Researcher: The target is a PPC domain-containing protein from Desulfurococcaceae, possibly a single domain of it. What is the site like?

Modeller: It spans helices, strands and loops, mixing charged side chains with histidines and hydrophobic patches. All structures and binding outcomes here are computed, and none has been checked by experiment.

Researcher: The target sequence is: MKAVPLRIGEGGVVHAEIERAVASNGLKGGFITGIGGLSEADIGFYNPATREYAREHLEAGGEVIEVASLQGNYLITADGSVSVHLHIVAGLKGRVVAGHLLHGVVKPFLEVFLVETGGEVSEVFTHRAGRIR

The starting binder, a 123-residue nanobody, is: QVQLVESGGGLVQAGGSLRLSCAASESISSMFSVGWFRQAPGPEREFVATIVWRSGRTYYRNSVKGRFTISRDNAKNTVYLQMNNMKPEDTAVYYCAALAPPPGSTTGVRIYWGQGTQVTVSS

Predicted complex (target, then binder):
């Protein structure tokens, strides 16, 4: 089992930086954990009755969205692309928000570990079609 | 499905300027963000600049702050990267990338990449 540390700097887009690091390190699938800060985020809340996201946008203003927990997984799809699935628990201005991370911009940095478990992730998490990640 | 086409690359002298364009096949307002990455000879693409649709905020790699400006034209579904005071270390293939939901779906988040455009800065 291999763990790759990744520091995403200010202005980095969380999904894009993780995808790049997965690809550049030749990782085949595993889990993601991290802590740090965001300047803004879009967080999704799946509604199984409608099969749609409700979405909340957060902006830090002059502060930081404090990411207490970034958790997720990654896998390689059949076409060779990286699929990244993230949830967060974050604090901003005295409240806590948790949900599916759709988009996030880093400020001042986000410290992440990419843990490789191997290619079996793609064989187990086949549900990417038709479900929220 | 979002398709991205970069243009505006070429050869420029150090200290000169160049403007890149990224045309999107769908409305830019349906995207979370659009940005530019670059890849010099070597294994990794690096972040250059991003514009976030909902907030209008822009973000830059430190080494390009004050020299590069990302902007958008919603009417043309286009994002621009204005590169001023260019340096030889800016030489790279520049890629446009968009983070957006898959077409007709809220079940995921996808990153869409353009084909790339070469930028060469001679000294």
């Amino acid at each position: 089992m291999k763990a790759v540390p990744l520091r995403i700097g200010e202005g980095g887009v969380v999904h894009a930086e993780i995808e790049r690091a997965v690809a550049s390190n030749g990782l085949k699938g595993g889990f993601i954990t991290g802590i740090g800060g965001l300047s803004e985020a879009d967080i999704g809340f799946y509604n199984p009755a409608t099969r749609e996201y409700a979405r909340e946008h957060l902006e830090a203003g002059g502060e930081v969205i404090e990411v207490a927990s970034l958790q997720g997984n990654y896998l390689i799809t059949a076409d060779g692309s990286v699929s990244v699935h993230l949830h967060i628990v974050a604090g901003l201005k005295g409240r806590v928000v948790a949900g599916h991370l759709l988009h996030g911009v880093v400020k001042p940095f986000l410290e992440v570990f990419l843990v490789e478990t191997g290619g079996e992730v793609s064989e187990v998490f086949t549900h990417r079609a038709g479900r929220i990640r | 499905q979002v398709q991205l086409v970069e243009s505006g690359g070429g050869l420029v002298q150090a200290g000169g300027s160049l403007r890149l364009s990224c045309a999107a096949s769908e409305s830019i307002s349906s995207m979370f963000s659009v940005g530019w990455f670059r890849q010099a000879p070597g294994p990794e693409r690096e972040f250059v600049a991003t514009i976030v649709w909902r907030s209008g905020r822009t973000y830059y790699r430190n080494s390009v702050k004050g020299r590069f400006t990302i902007s958008r034209d919603n009417a043309k579904n286009t994002v621009y990267l204005q590169m001023n005071n260019m340096k030889p270390e800016d030489t790279a293939v520049y890629y446009c990338a968009a983070l957006a939901p898959p077409p007709g779906s809220t079940t995921g988040v996808r990153i869409y990449w353009g084909q790339g455009t070469q930028v060469t800065v001679s000294s």

Numbering runs sequentially along each chain, without an antibody scheme. What does Y59N in CDR2 do?

Modeller: Predicted binding is about the same, so the start remains the incumbent, our best design so far. Tyrosine lies against target G11, E40 and V105 and hydrogen-bonds to S39 and E40. Asparagine keeps only the G11 contact. Shifts elsewhere, including a new hydrogen bond from binder R54 to target H57, may compensate.

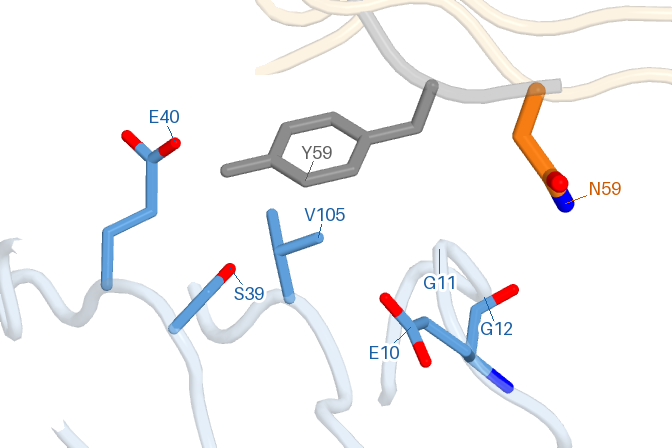
Y59N near target G11, S39, E40 and V105, with the old side chain gray, the new one orange and target residues blue. Each close-up shows one of several predicted models, with close polar atoms joined by dashes; only those that persist from model to model count as bonds in the text.

Researcher: What about L99T in CDR3?

Modeller: The calculation is indifferent to it. Leucine touches target H15 and H103, while the shorter threonine reaches only H103. A new backbone hydrogen bond between binder T107 and target H100 may offset that loss.

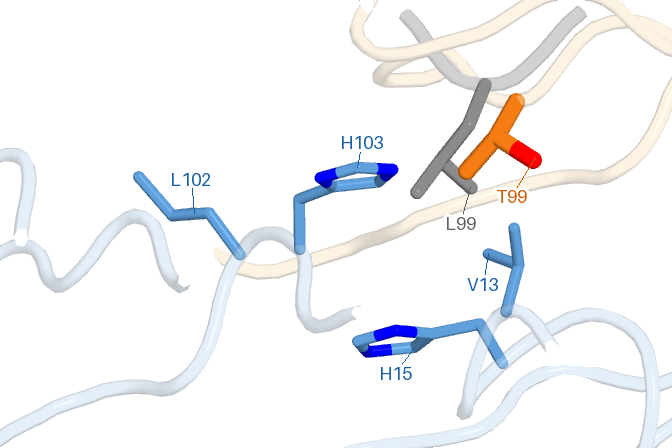
L99T with target V13, H15, L102 and H103.

Researcher: Back at binder position 59, how does Y59H fare?

Modeller: It is predicted to diminish binding. Histidine stays against target G11 and V105 but loses tyrosine's hydrogen bonds to S39 and E40. Asparagine loses those too without a penalty, so the contacts don't explain why histidine does worse.

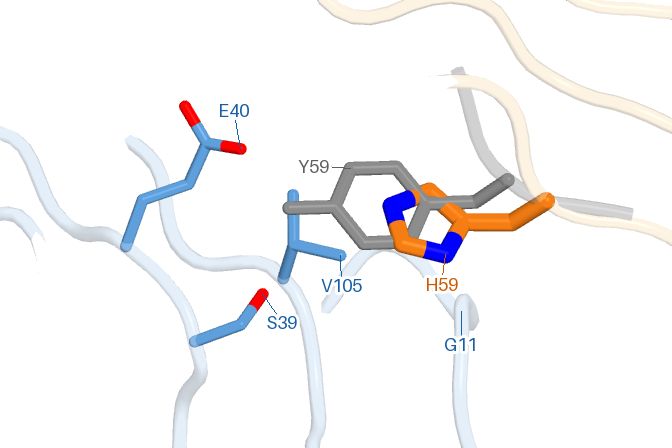
Y59H beside target G11, S39, E40 and V105.

Researcher: And I111Y, toward the end of CDR3?

Modeller: The predicted effect is strongly negative. Isoleucine rests on a target helix at H15, A16 and E19, whereas the tyrosine design has no reliable modelled placement. The aromatic ring may be too bulky for the space beside that helix.

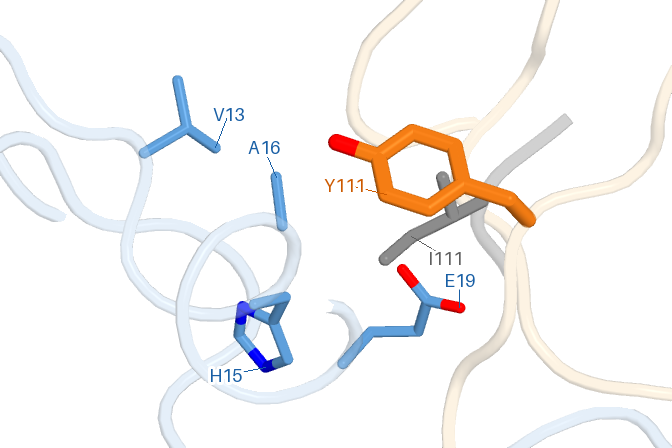
I111Y with target V13, H15, A16 and E19.

Researcher: What happens with F32L in CDR1?

Modeller: The calculation heavily disfavors it. Phenylalanine sits against target D42, R55, L102 and H103, and with leucine the binding arrangement becomes uncertain. Both are hydrophobic, which suggests that this patch needs the breadth or flat shape of the ring.

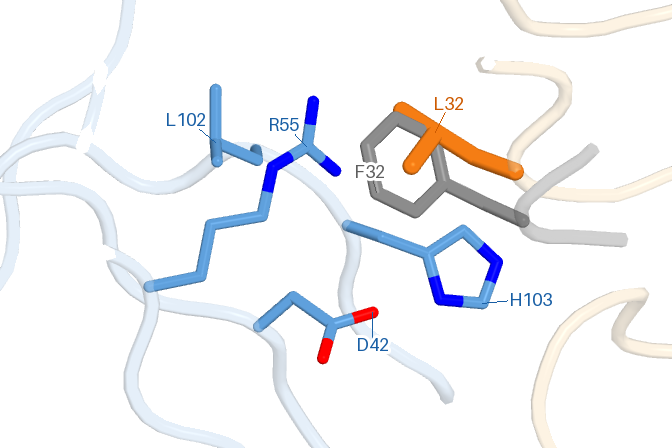
F32L among target D42, R55, L102 and H103.

Researcher: How does the design with T106R in CDR3 compare?

Modeller: It comes out level with the incumbent. Threonine touches target Y53. Arginine extends to target Y46 and R51 as well, with backbone-mediated hydrogen bonds to R51 and Y53. Binder T107 and W113 also gain hydrogen bonds, to target H100 and E19 respectively. Perhaps the cost of confining a long, charged side chain cancels these gains.

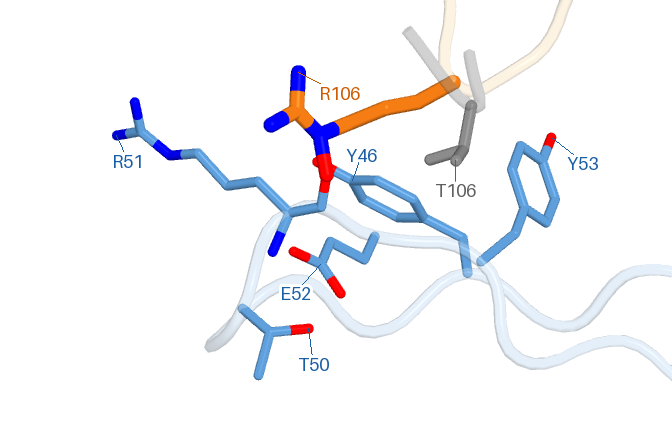
T106R near target Y46, R51 and Y53.

Researcher: And alanine there, T106A?

Modeller: The predicted effect is neutral. Alanine still meets target Y53, so threonine's hydroxyl seems dispensable. With arginine also tolerated, this position appears to accept very different sizes.

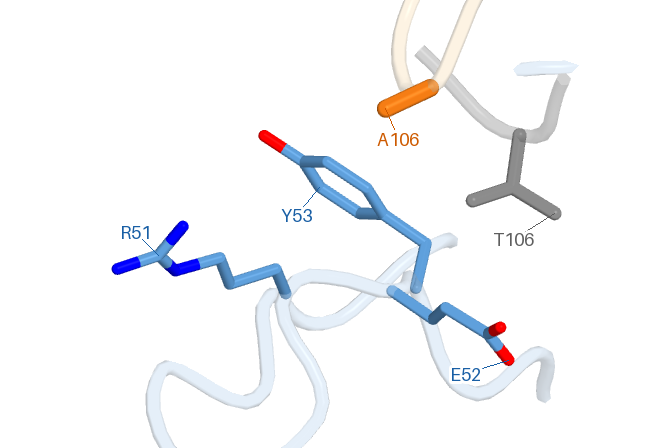
T106A beside target R51, E52 and Y53.

Researcher: What does V52L in CDR2 do?

Modeller: It is predicted to diminish binding sharply. Valine nestles against target E40 and H103, but the leucine design cannot be placed with confidence. Leucine is longer and branches farther from the backbone, so I infer a snug space that suits valine's compact shape.

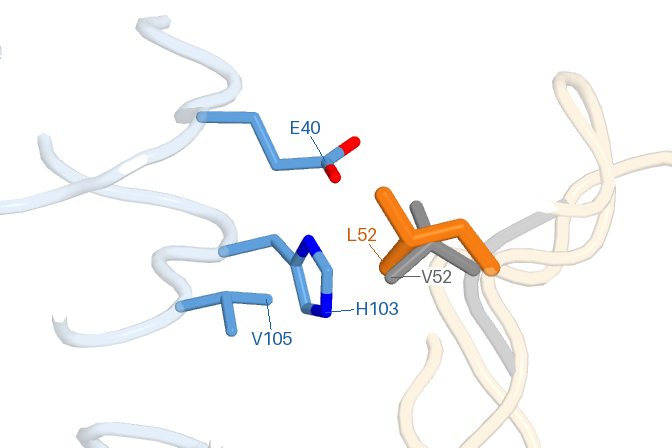
V52L, overlaid on the earlier design's pose, with target E40, H103 and V105.

Researcher: How about R57K in the same loop?

Modeller: The calculation has no real preference. Arginine forms a salt bridge with target E59, while lysine keeps the charge but only grazes target E40 and E59. Either that bridge contributes little, or the backbone hydrogen bond gained between binder T107 and target H100 makes up for it.

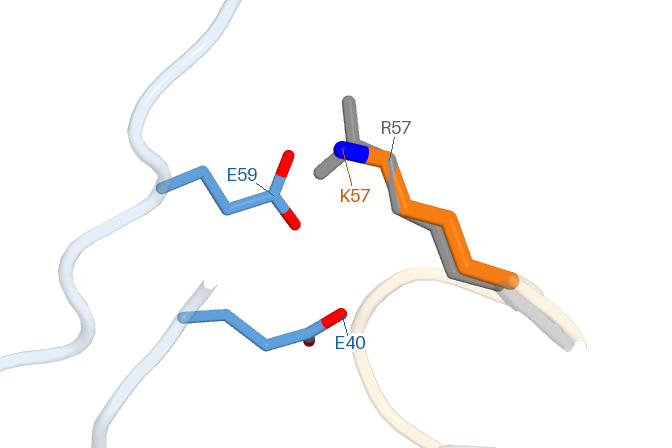
R57K with target E40 and E59.

Researcher: What comes of T107D in CDR3?

Modeller: Expected binding hardly moves. Threonine only brushes target Y53, whereas aspartate settles against it and gains a backbone hydrogen bond to target H100. The cost of drawing a charged group partly out of water may balance the closer fit.

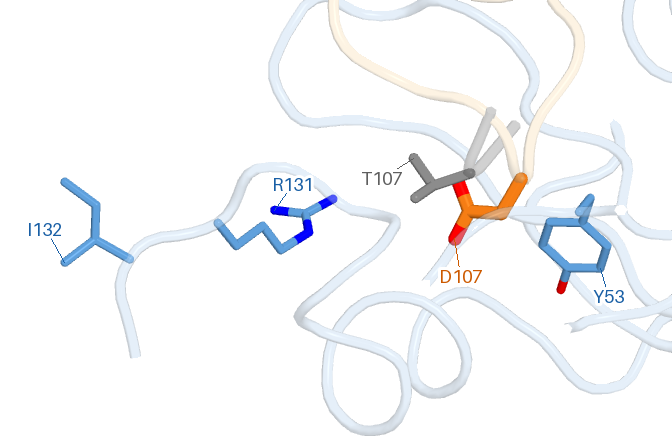
T107D near target Y53, R131 and I132.

Researcher: And T107S?

Modeller: It makes no appreciable difference to the prediction, and the start is still the incumbent. Serine, like threonine, makes only glancing contact with target Y53, so the missing methyl group probably does little at the interface.

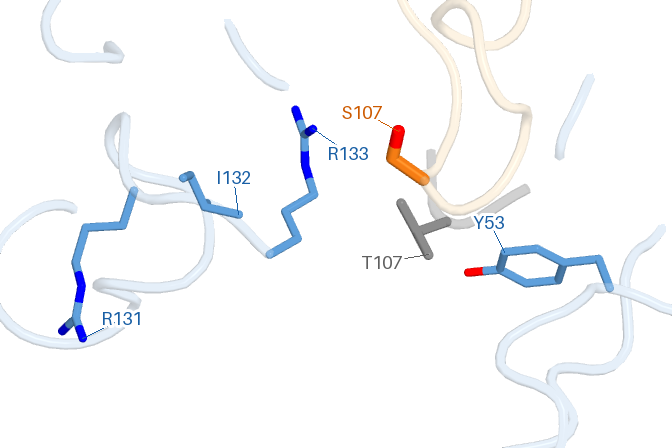
T107S with target Y53, R131, I132 and R133.

Researcher: What about P101L, also in CDR3?

Modeller: This mutation is favored by the calculation, and the design becomes the incumbent. Proline has no lasting contact with the target, while leucine reaches target Y53, whose ring suits a hydrophobic partner. Binder T107 also meets target R128, and binder W113 hydrogen-bonds to target E19. The gain may come from the new packing, from freeing the loop of proline's constraint, or from both.

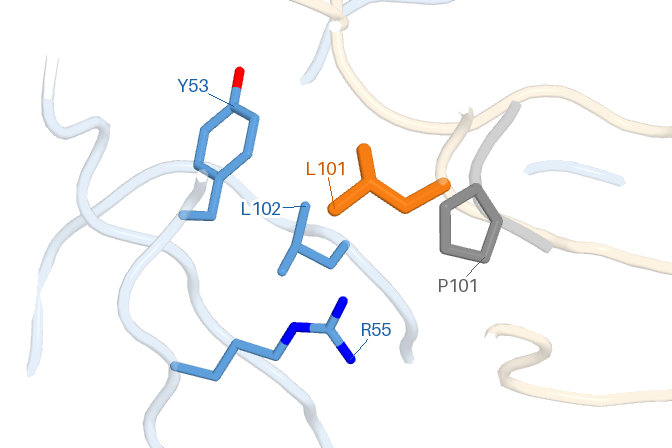
P101L beside target Y53, R55 and L102.

Researcher: With P101L carried forward, what does W53M in the binder's CDR2 do?

Modeller: It is predicted to boost binding, so it joins the incumbent. Neither tryptophan nor methionine touches the target consistently, and the contacts leave the gain unexplained. An indirect effect on loop shape is possible.

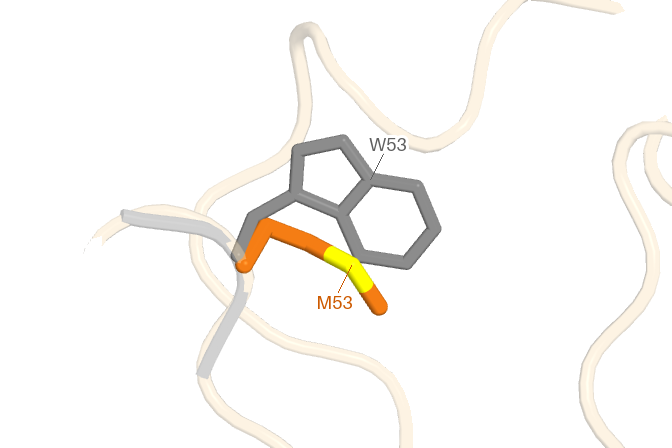
W53M, with no target residue near enough to be drawn.

Researcher: On that background, how does S55G in CDR2 fare?

Modeller: The prediction is essentially unchanged, and the incumbent keeps serine. Its hydrogen bond to target E40 disappears with glycine, which makes no stable contact. That bond may be worth little more than the ones these groups can make with water.

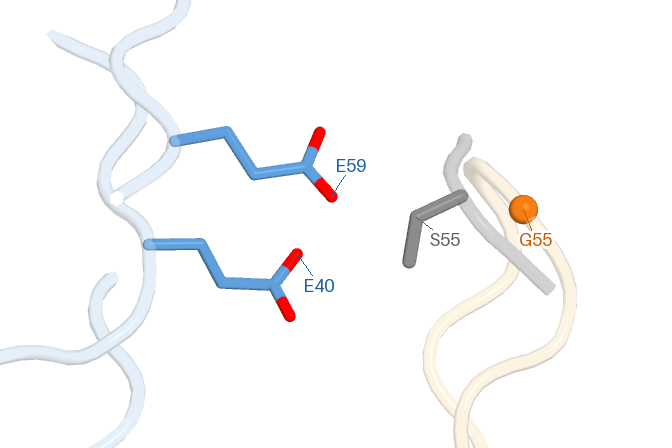
S55G near target E40 and E59.

Researcher: What does I111T in CDR3 do to the incumbent?

Modeller: The predicted effect is positive, and the mutation is kept. Isoleucine's packing against target H15, A16 and E19 gives way to a hydrogen bond from threonine to E19. A small hydroxyl-bearing side chain plausibly suits this acidic neighbor, which also fits the idea that tyrosine is too large.

Other contacts shift and may contribute. Binder F37 meets target E17, and binder T107 leaves target R128 for Y53 and a backbone hydrogen bond to H100. Binder L101 loses touch with target Y53, as does binder T106 with target Y46.

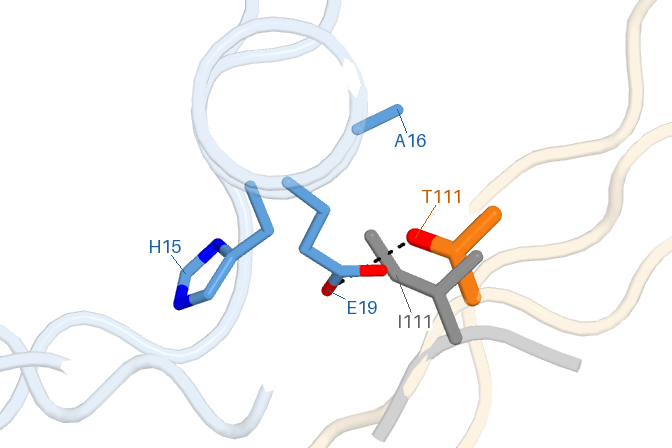
I111T with target H15, A16 and E19.

Researcher: Which design is best overall?

Modeller: The one carrying P101L, W53M and I111T. The calculation favors it over the start by a wide margin, and its interface is predicted with confidence.

Its sequence is: QVQLVESGGGLVQAGGSLRLSCAASESISSMFSVGWFRQAPGPEREFVATIVMRSGRTYYRNSVKGRFTISRDNAKNTVYLQMNNMKPEDTAVYYCAALALPPGSTTGVRTYWGQGTQVTVSS

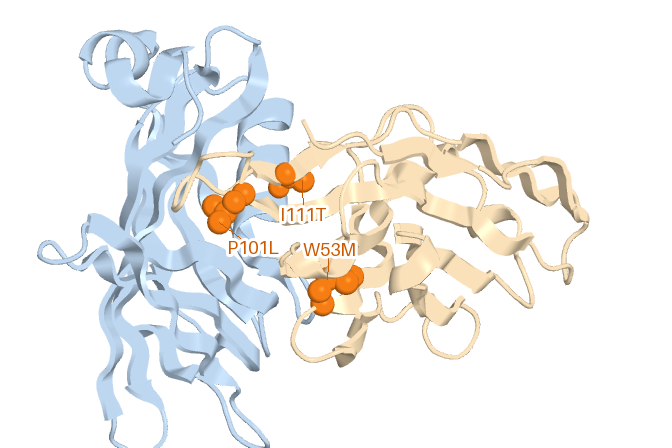
The whole final complex, with the target pale blue, the binder pale orange and side chains that differ from the start as orange spheres.

Researcher: So what does this target want from a binder?

Modeller: The predictions favor a close fit around target L102 and H103, with an aromatic ring at binder position 32 and a compact valine at 52. Leucine at either is strongly disfavored. Binder S33, L99 and V109 share that patch. In the framework, binder F37 and E44 engage the helix around target R20, E44 through a salt bridge, though no mutation tests their importance.

At binder position 111, the predictions prefer a small hydrogen-bond donor facing target E19 and argue against bulky tyrosine. They favor leucine over proline at binder position 101, although its contact with target Y53 does not persist, and methionine over tryptophan at binder position 53, for no visible reason. At binder position 59, tyrosine or asparagine serves, while histidine is best avoided.

Binder positions 55, 57, 99, 106 and 107 tolerate the replacements tried, even as contacts come and go. What the predictions reward most clearly is keeping the shapes of binder F32 and V52 and placing a small, polar side chain beside target E19.